Design review of a minibinder against a PucR helix-turn-helix domain

The target was the PucR C-terminal helix-turn-helix domain-containing protein of Caryophanon tenue, possibly a single domain of it: MQHVLLFLQRADPSQLVSYYETVIGALIDYDQRQDAQLLYTLQIYFEHNGNLNKTAKQLNLSLPGLRYRIEKIESLISVDIKTGDGRFQCQLALQFYYAVQAIHF

The starting design was a 71-residue minibinder: SEEERQWEKFKKAMKKFIKLLRERAKESEEEKEKLYELLRALAVALSEALAKGNIEAAVEAVEKLIEILEQ

Modelled complex:
Amino acid sequence: MQHVLLFLQRADPSQLVSYYETVIGALIDYDQRQDAQLLYTLQIYFEHNGNLNKTAKQLNLSLPGLRYRIEKIESLISVDIKTGDGRFQCQLALQFYYAVQAIHF
Amino acid sequence: SEEERQWEKFKKAMKKFIKLLRERAKESEEEKEKLYELLRALAVALSEALAKGNIEAAVEAVEKLIEILEQ
């Protein structure tokens, strides 16, 4: 929580980008290079509150396929998506990322 | 829980806000700088709300910015 607040308190658009890059930047880079859809996977995972069965169904993935993606996401980012604080940080980072994308793309 | 309920409200409000940002950004390249200022204002408001542990204030901040975009 406190690291999120430090970035947000700077009130600078470049710092907003720096915030979500710190949290999910590795996923953004990986998806661009590999066309892997890990960001989308993480978004759907949070929309289902971490329910693997519902997430896999919406993504048209097998459970092993989804587990592989979740493990890859966990290996690429430093926050723990299975904790309350980690989920909050990632969800906030995703929202800001999508807001910036909406403005420019 | 109440925290989960407020978080769901926040996500719903942000979804609407992002949709409005996208619509306004398509109207004009000049508008994009104004939209960045609104997003920066949101970031400041969220920082204050979350520092106080007040997710409801965060929801209200998003809702106020939605009203600005709808004018």

The site centred on the target's C-terminal helix, a largely nonpolar stretch running from Phe88 to His104. In the starting model, the binder's first helix lay along it, with Trp7 against target Phe88 and Gln91, Met14 against Gln95, and Ile18, Leu21, Arg22 and Ala25 covering Tyr98, Ala99, Ala102 and Ile103. The binder's second helix met Phe88, Phe96, Ala99, Ile103 and His104, and also reached the target's N-terminal region between Leu8 and Leu16.

All structures here were predicted, and every effect on binding was inferred from those models rather than measured. Each step made one mutation in the binder and compared it with the reference, the best design up to that point, which was initially the starting design.

Step 1. Ala51Leu enlarged a residue on the binder's second helix that only grazed target Leu5. The mutation was predicted to be neutral, and the reference was kept. Leucine did settle against Leu5, a chemically sensible pairing of two aliphatic side chains. The contact lay at the margin of the site, however, which may be why it brought no clear gain.

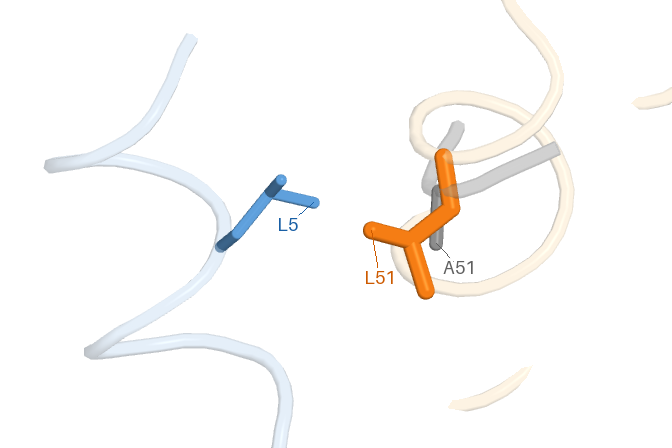
Ala51Leu is shown beside target Leu5, with the old side chain in gray, the new one in orange and target residues in blue, as in all the close-ups. Dashes in these pictures mark polar contacts in a single prediction; the text follows the consensus of the predictions, so the two can differ.

Step 2. Ser47Asp put a negative charge on the second helix where serine had rested against target Leu8 and Gln9. The variant scored level with the reference and was not carried forward. Aspartate gave up those contacts and only brushed target Leu6. Since they could be lost at no apparent cost, this part of the target's N-terminal region probably contributed little to holding the binder.

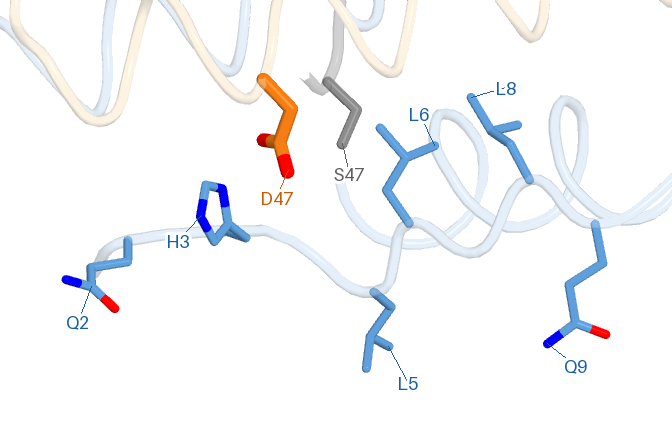
Ser47Asp is shown with the target's N-terminal residues, including Leu6, Leu8 and Gln9.

Step 3. Leu35Phe replaced a second-helix leucine that lay against target Ile103 with an aromatic ring. Predicted affinity fell, so leucine stayed. The variant could not be placed reliably on the target, leaving no new contacts to interpret. Several binder side chains converged on Ile103, and a broad, rigid ring may have fitted among them less well than leucine, despite being similarly hydrophobic.

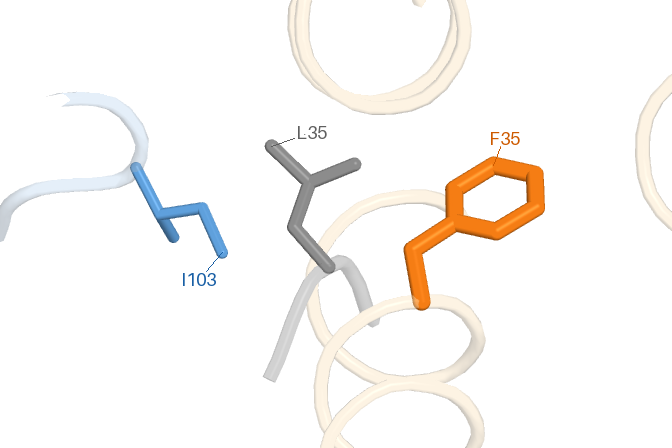
Leu35Phe is shown next to target Ile103.

Step 4. Leu39Pro changed a residue in the middle of the second helix that contacted target Leu16, Phe96 and Ala99. This was predicted to be deleterious and was dropped. No dependable binding geometry emerged. Proline lacks the backbone amide hydrogen that a helix needs, and it cannot reach as far as leucine. The mutation may therefore have both distorted the helix and uncovered a hydrophobic patch, and the result did not separate these effects.

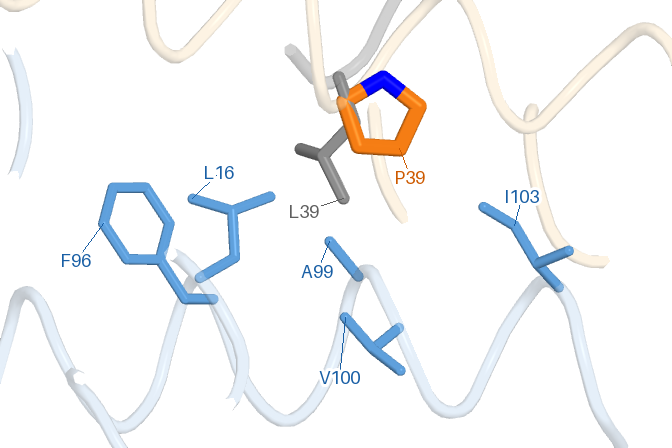
Leu39Pro is shown with target Leu16, Phe96, Ala99, Val100 and Ile103.

Step 5. Ala51Ser added a hydroxyl to the alanine that sat just within reach of target Leu5. The variant scored below the reference and was set aside. Its placement on the target was uncertain, and so faint an original contact hardly explained the decline. Since leucine had been tolerated here, one possibility is that the position preferred a nonpolar residue that favors helix formation, as alanine and leucine both do more than serine.

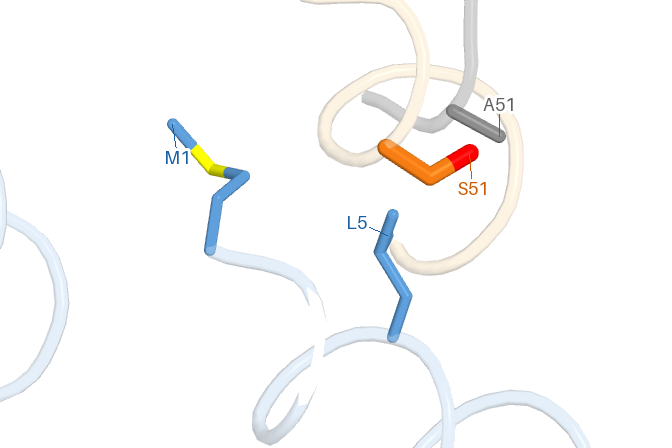
Ala51Ser, laid onto the earlier design's pose, is shown near target Met1 and Leu5.

Step 6. Ile18Leu exchanged one isomer for another on the first helix, where isoleucine bore on target Tyr98 and Ala99. Predicted affinity dropped, and the reference held. The modelling did not settle on a convincing complex. The two residues have the same size and similar hydrophobicity, so shape was the likely difference. Isoleucine branches at the beta carbon, close to the backbone, which may have suited the surface beside the small Ala99.

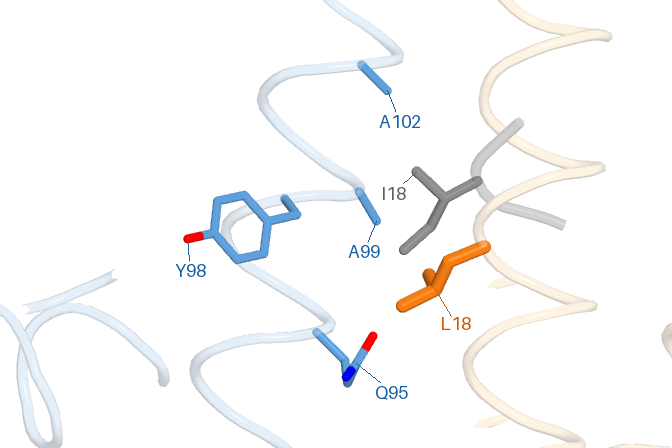
Ile18Leu is shown facing target Gln95, Tyr98, Ala99 and Ala102.

Step 7. Leu21Gln introduced a polar amide on the first helix, where leucine had covered target Ala99 and Ile103. The mutation was predicted to be deleterious, and leucine was retained. The variant had no trustworthy bound arrangement. Neither of those target side chains can form a hydrogen bond, so a glutamine lodged between them would probably have shed its water without gaining a partner.

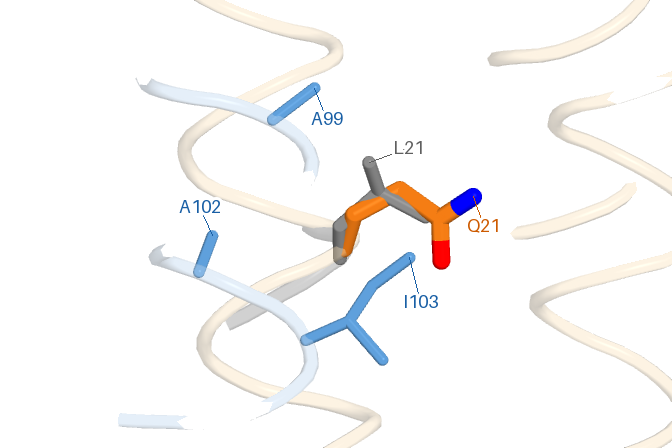
Leu21Gln, superimposed on the earlier design's pose, is shown with target Ala99, Ala102 and Ile103.

Step 8. Lys15Gln removed a positive charge from a first-helix residue that made only glancing contact with target Glu47. It scored below the reference and was discarded. The model left the binder's position in doubt. Lysine may have supplied a loose attraction to the glutamate, since charges interact without close packing, but the contacts were too slight to establish that explanation.

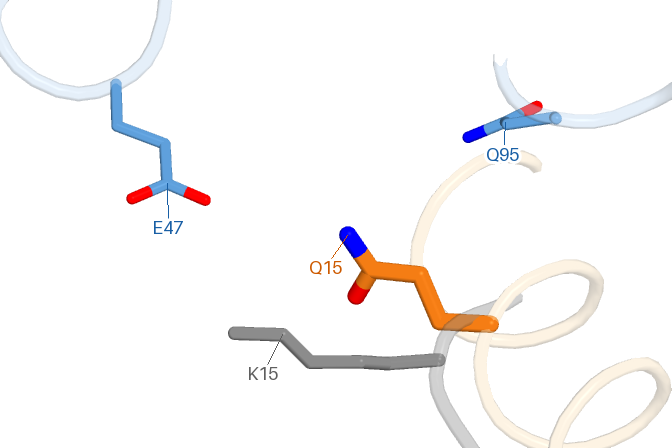
Lys15Gln is shown near target Glu47 and Gln95.

Step 9. Phe10Trp enlarged an aromatic residue on the first helix that had no consistent contact with the target. Predicted affinity rose sharply, and the variant became the reference. Tryptophan lay against target Leu92 and Gln95 and formed a hydrogen bond to Gln95, while binder Leu46 also gained contact with Leu92. The larger indole ring apparently spanned a gap that phenylalanine had left open. It suited this mixed surface, offering a nonpolar face for the leucine and a ring NH capable of bonding to the glutamine.

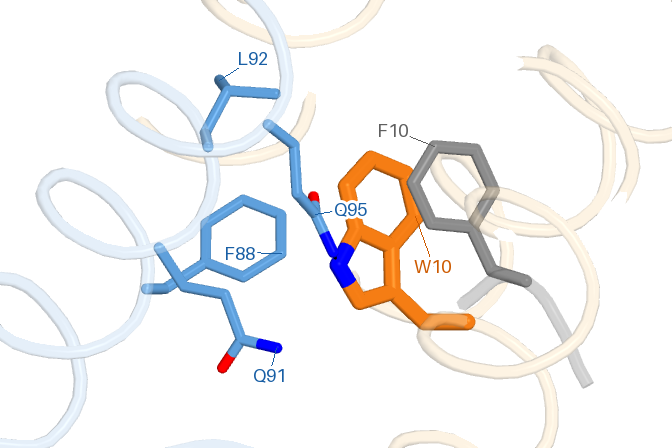
Phe10Trp is shown with target Phe88, Gln91, Leu92 and Gln95.

Step 10. Leu42Tyr, made in the reference that now carried Trp10, changed a second-helix residue lying at the limit of contact with target Phe96. It was predicted to be strongly deleterious and was not kept. No credible complex was obtained. So light a contact could not readily account for so large a loss. Leu42 may instead have helped pack the binder's own helices, in a space ill suited to a bulky ring with a hydroxyl.

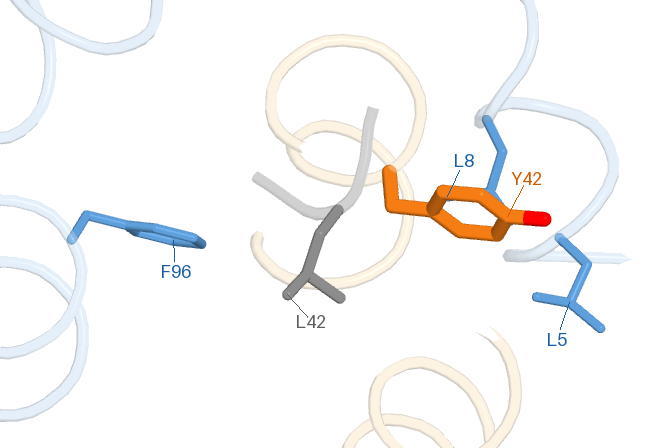
Leu42Tyr, laid onto the earlier design's pose, is shown with target Leu5, Leu8 and Phe96.

Step 11. Glu37Ser shortened and neutralized a second-helix residue that made no lasting contact with the target. Predicted affinity was essentially unchanged, and the reference remained in place. Serine also stayed clear of the target. The position probably faced solvent, where neither side chain had much bearing on the interface.

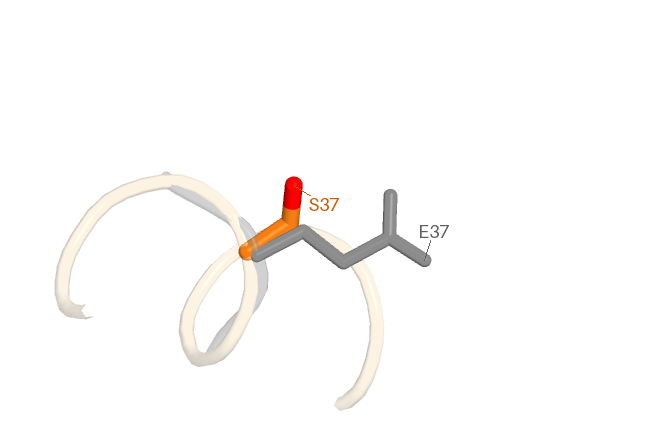
Glu37Ser is shown with the old binder laid onto the new pose and no target residue close enough to be drawn.

Step 12. Glu48Tyr placed an aromatic ring at a second-helix position where glutamate had not engaged the target. The mutation was predicted to be neutral, so glutamate stayed. Tyrosine found no steady partner either, suggesting that a large ring helps only where there is target surface within its reach. Binder Leu46 lost its contact with target Leu92 at no evident cost, which implied that the gain in step 9 owed more to the contacts of Trp10 itself.

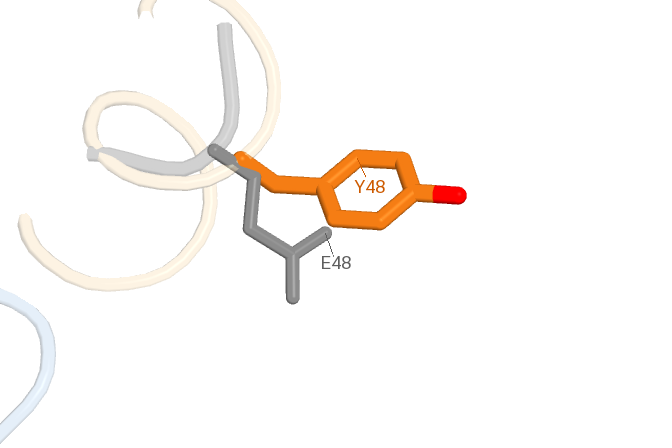
Glu48Tyr is shown with the old binder superimposed on the new pose, without any target residue near enough to appear.

Step 13. Arg22Tyr replaced a first-helix arginine that leaned on target Ala102. The variant scored far below the reference and was abandoned. Its binding mode was unresolved, so the cause remained uncertain. Arginine can lay its flexible aliphatic stem against a small residue while keeping its charged tip in water, an arrangement that a stiff tyrosine ring may have been unable to reproduce.

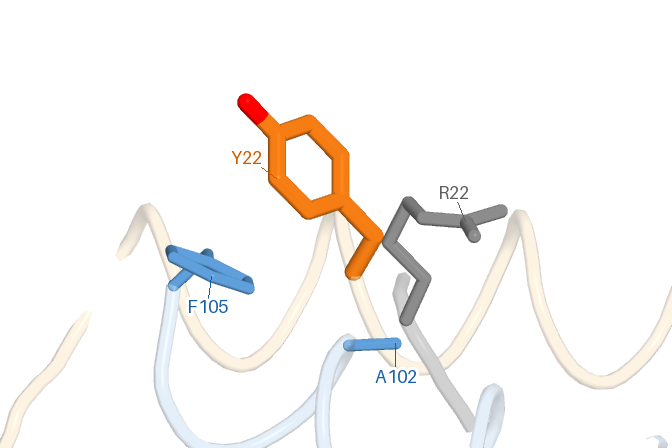
Arg22Tyr is shown beside target Ala102 and Phe105.

Step 14. Ile18Met put an unbranched side chain in place of the isoleucine, which in this reference contacted target Gln95, Tyr98 and Ala99. Predicted affinity fell steeply, and isoleucine was retained. The variant gave no well-defined complex. Together with step 6, this suggested that hydrophobicity alone was insufficient at position 18. Both leucine and methionine lack the beta branch that may have provided a compact fit against the target helix.

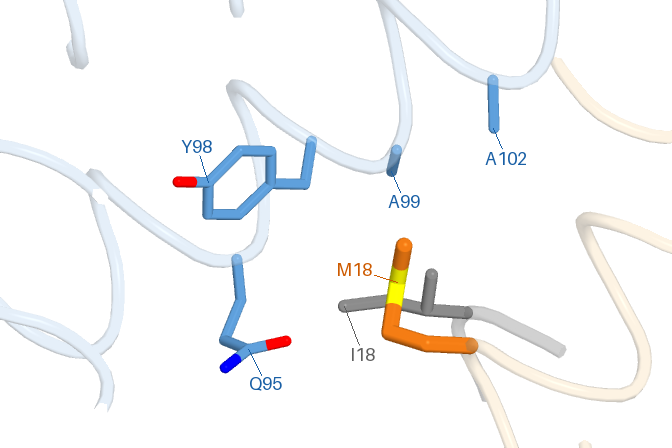
Ile18Met is shown facing target Gln95, Tyr98, Ala99 and Ala102.

Step 15. Lys32Met substituted an uncharged side chain of similar length for a lysine that touched target Ile103 from near the start of the second helix. This was predicted to be highly deleterious, and the reference stood. No reliable placement was found. The contacts did not explain the result, because methionine would ordinarily pair well with isoleucine. The lysine's charge may have mattered within the binder, where several glutamates lay close by.

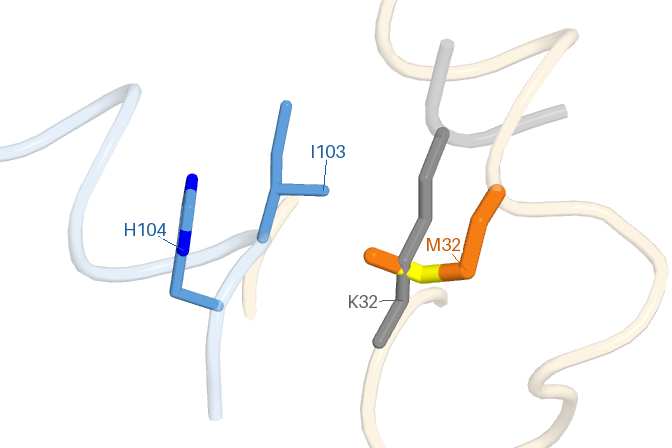
Lys32Met is shown with target Ile103 and His104.

Step 16. Leu42Lys introduced a positive charge at the second-helix leucine that skirted target Phe96. It scored far below the reference and was rejected. The binder's position on the target could not be established. Tyrosine and lysine differ greatly in shape, but both carry a polar group at the tip. Their shared outcome was consistent with a sheltered position that needed a moderately sized, wholly nonpolar side chain.

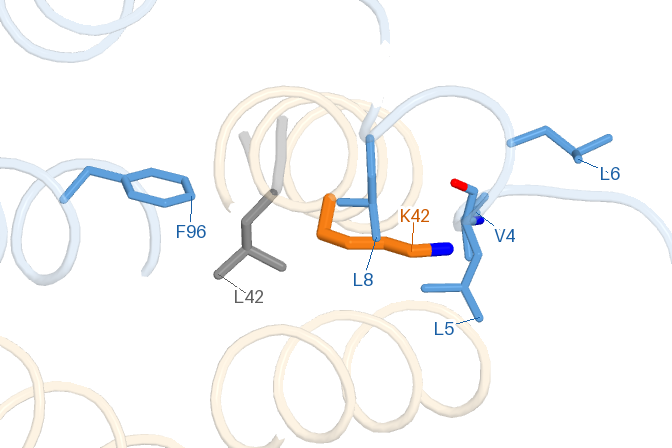
Leu42Lys, laid onto the earlier design's pose, is shown with target Val4, Leu5, Leu6, Leu8 and Phe96.

Step 17. Tyr36Val put a short, branched residue on the second helix in place of the tyrosine, which in this reference lay against target His104. Predicted affinity fell markedly, and the mutation was not adopted. Valine contacted target Phe105 instead. Elsewhere, binder Lys32 lost target Ile103, Leu39 lost Phe96, and Leu50 lost Phe88. These losses ran along much of the second helix, suggesting that valine was too short to fill the space and that the helix had shifted as a result.

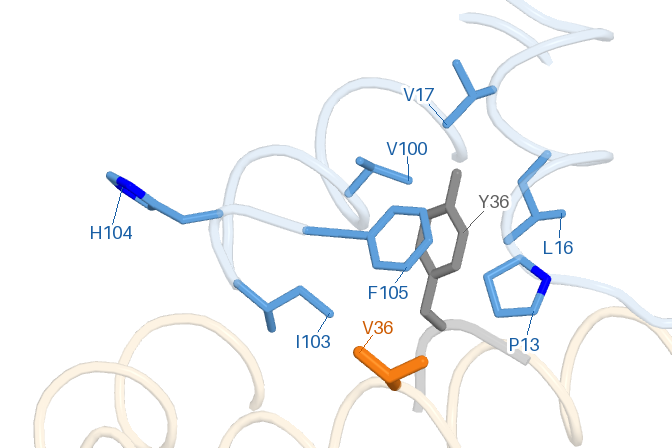
Tyr36Val is shown among target residues including Pro13, Leu16, Val100, Ile103, His104 and Phe105.

Step 18. Ala25Asn placed a larger, polar residue near the end of the first helix, where alanine sat against target Ile103. The variant scored far below the reference, so alanine stayed. Asparagine kept the Ile103 contact and added a hydrogen bond to the backbone of target Ala102. However, the hydrogen bonds from binder Glu8 to target Asn49 and from binder Lys11 to the backbone of target Phe46 disappeared, as did the contact of binder Leu39 with Phe96. The extra bulk may have tilted the helix, gaining a local bond at the expense of distant ones.

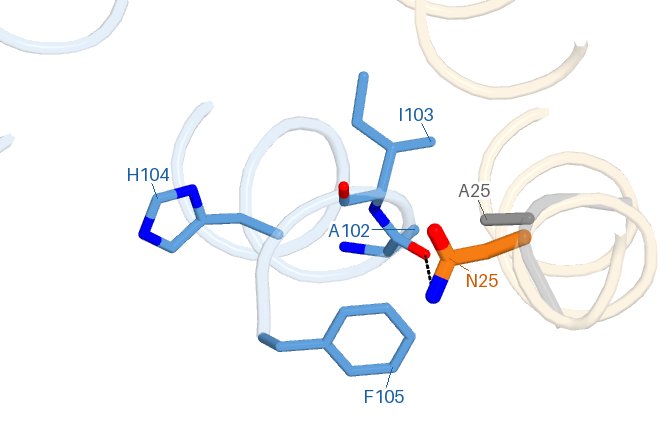
Ala25Asn, with the old binder laid onto the new pose, is shown beside target Ala102, Ile103, His104 and Phe105.

Step 19. Tyr36Met exchanged the tyrosine resting on target His104 for a long, flexible, nonpolar side chain. The mutation was predicted to be strongly beneficial, and the variant became the reference. Methionine kept the His104 contact and also reached target Val100 and Ile103. It probably bent into a hydrophobic recess that the rigid tyrosine ring fitted poorly and that valine was too short to fill.

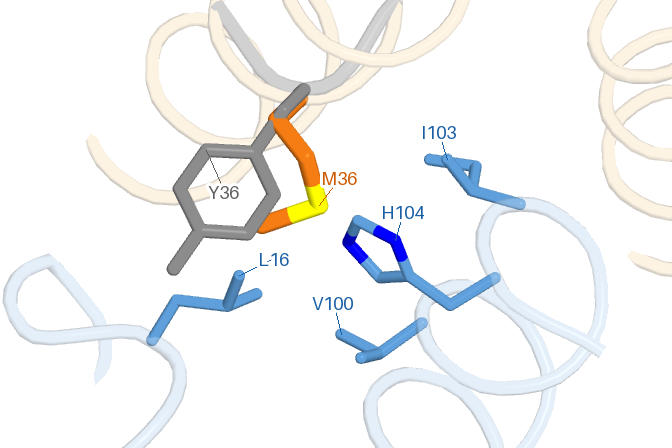
Tyr36Met, with the old binder laid onto the new pose, is shown with target Leu16, Val100, Ile103 and His104.

The best design overall carried Phe10Trp and Tyr36Met, scored far above the starting design and had a confidently predicted interface: SEEERQWEKWKKAMKKFIKLLRERAKESEEEKEKLMELLRALAVALSEALAKGNIEAAVEAVEKLIEILEQ

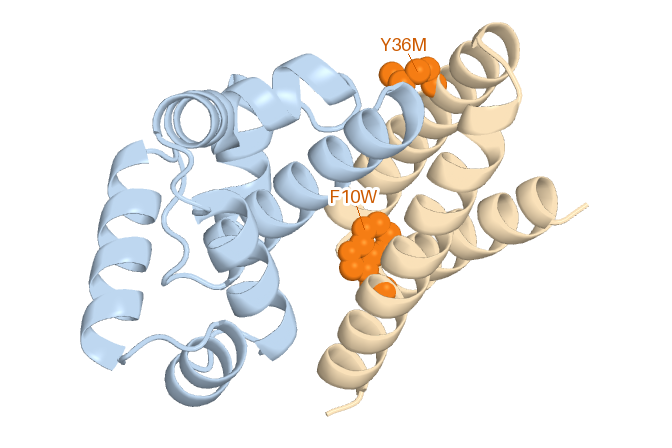
The whole final complex is shown with the target in pale blue, the binder in pale orange and the side chains that differ from the start as orange spheres.

For this target, the predictions favored close, mostly hydrophobic coverage of the C-terminal helix. At one end, binder Trp7 and Leu50 covered target Phe88, while position 10 did better with tryptophan, which could both meet Leu92 and hydrogen-bond to Gln95. Binder Glu8 and Lys11 added hydrogen bonds to target Asn49, and Lys11 also bonded to the Phe46 backbone. Through the middle, binder Met14 lay on Gln95, Ile18 on Tyr98 and Ala99, Leu39 on Leu16, Ala99 and Val100, and Ala43 and Leu46 on Phe96. At the other end, binder Leu21, Ala25, Lys32, Leu35 and Met36 surrounded Ile103. Several of these positions were never varied, so their roles rested on modelled contacts alone.

Among the residues tried, the predictions preferred beta-branched isoleucine at binder position 18, leucine at 21, 35, 39 and 42, a small alanine at 25, and a long, flexible methionine at 36. They also favored keeping the charged Lys15, Arg22 and Lys32, for less certain reasons. They argued against polar residues facing Ala99 and Ile103, rings at 22, 35 or 42, proline within the second helix, a short side chain at 36 and serine at 51. The mutations tried at 37, 47 and 48, and leucine at 51, brought no predicted benefit. Both predicted gains came from side chains that reached additional surface on the target's C-terminal helix.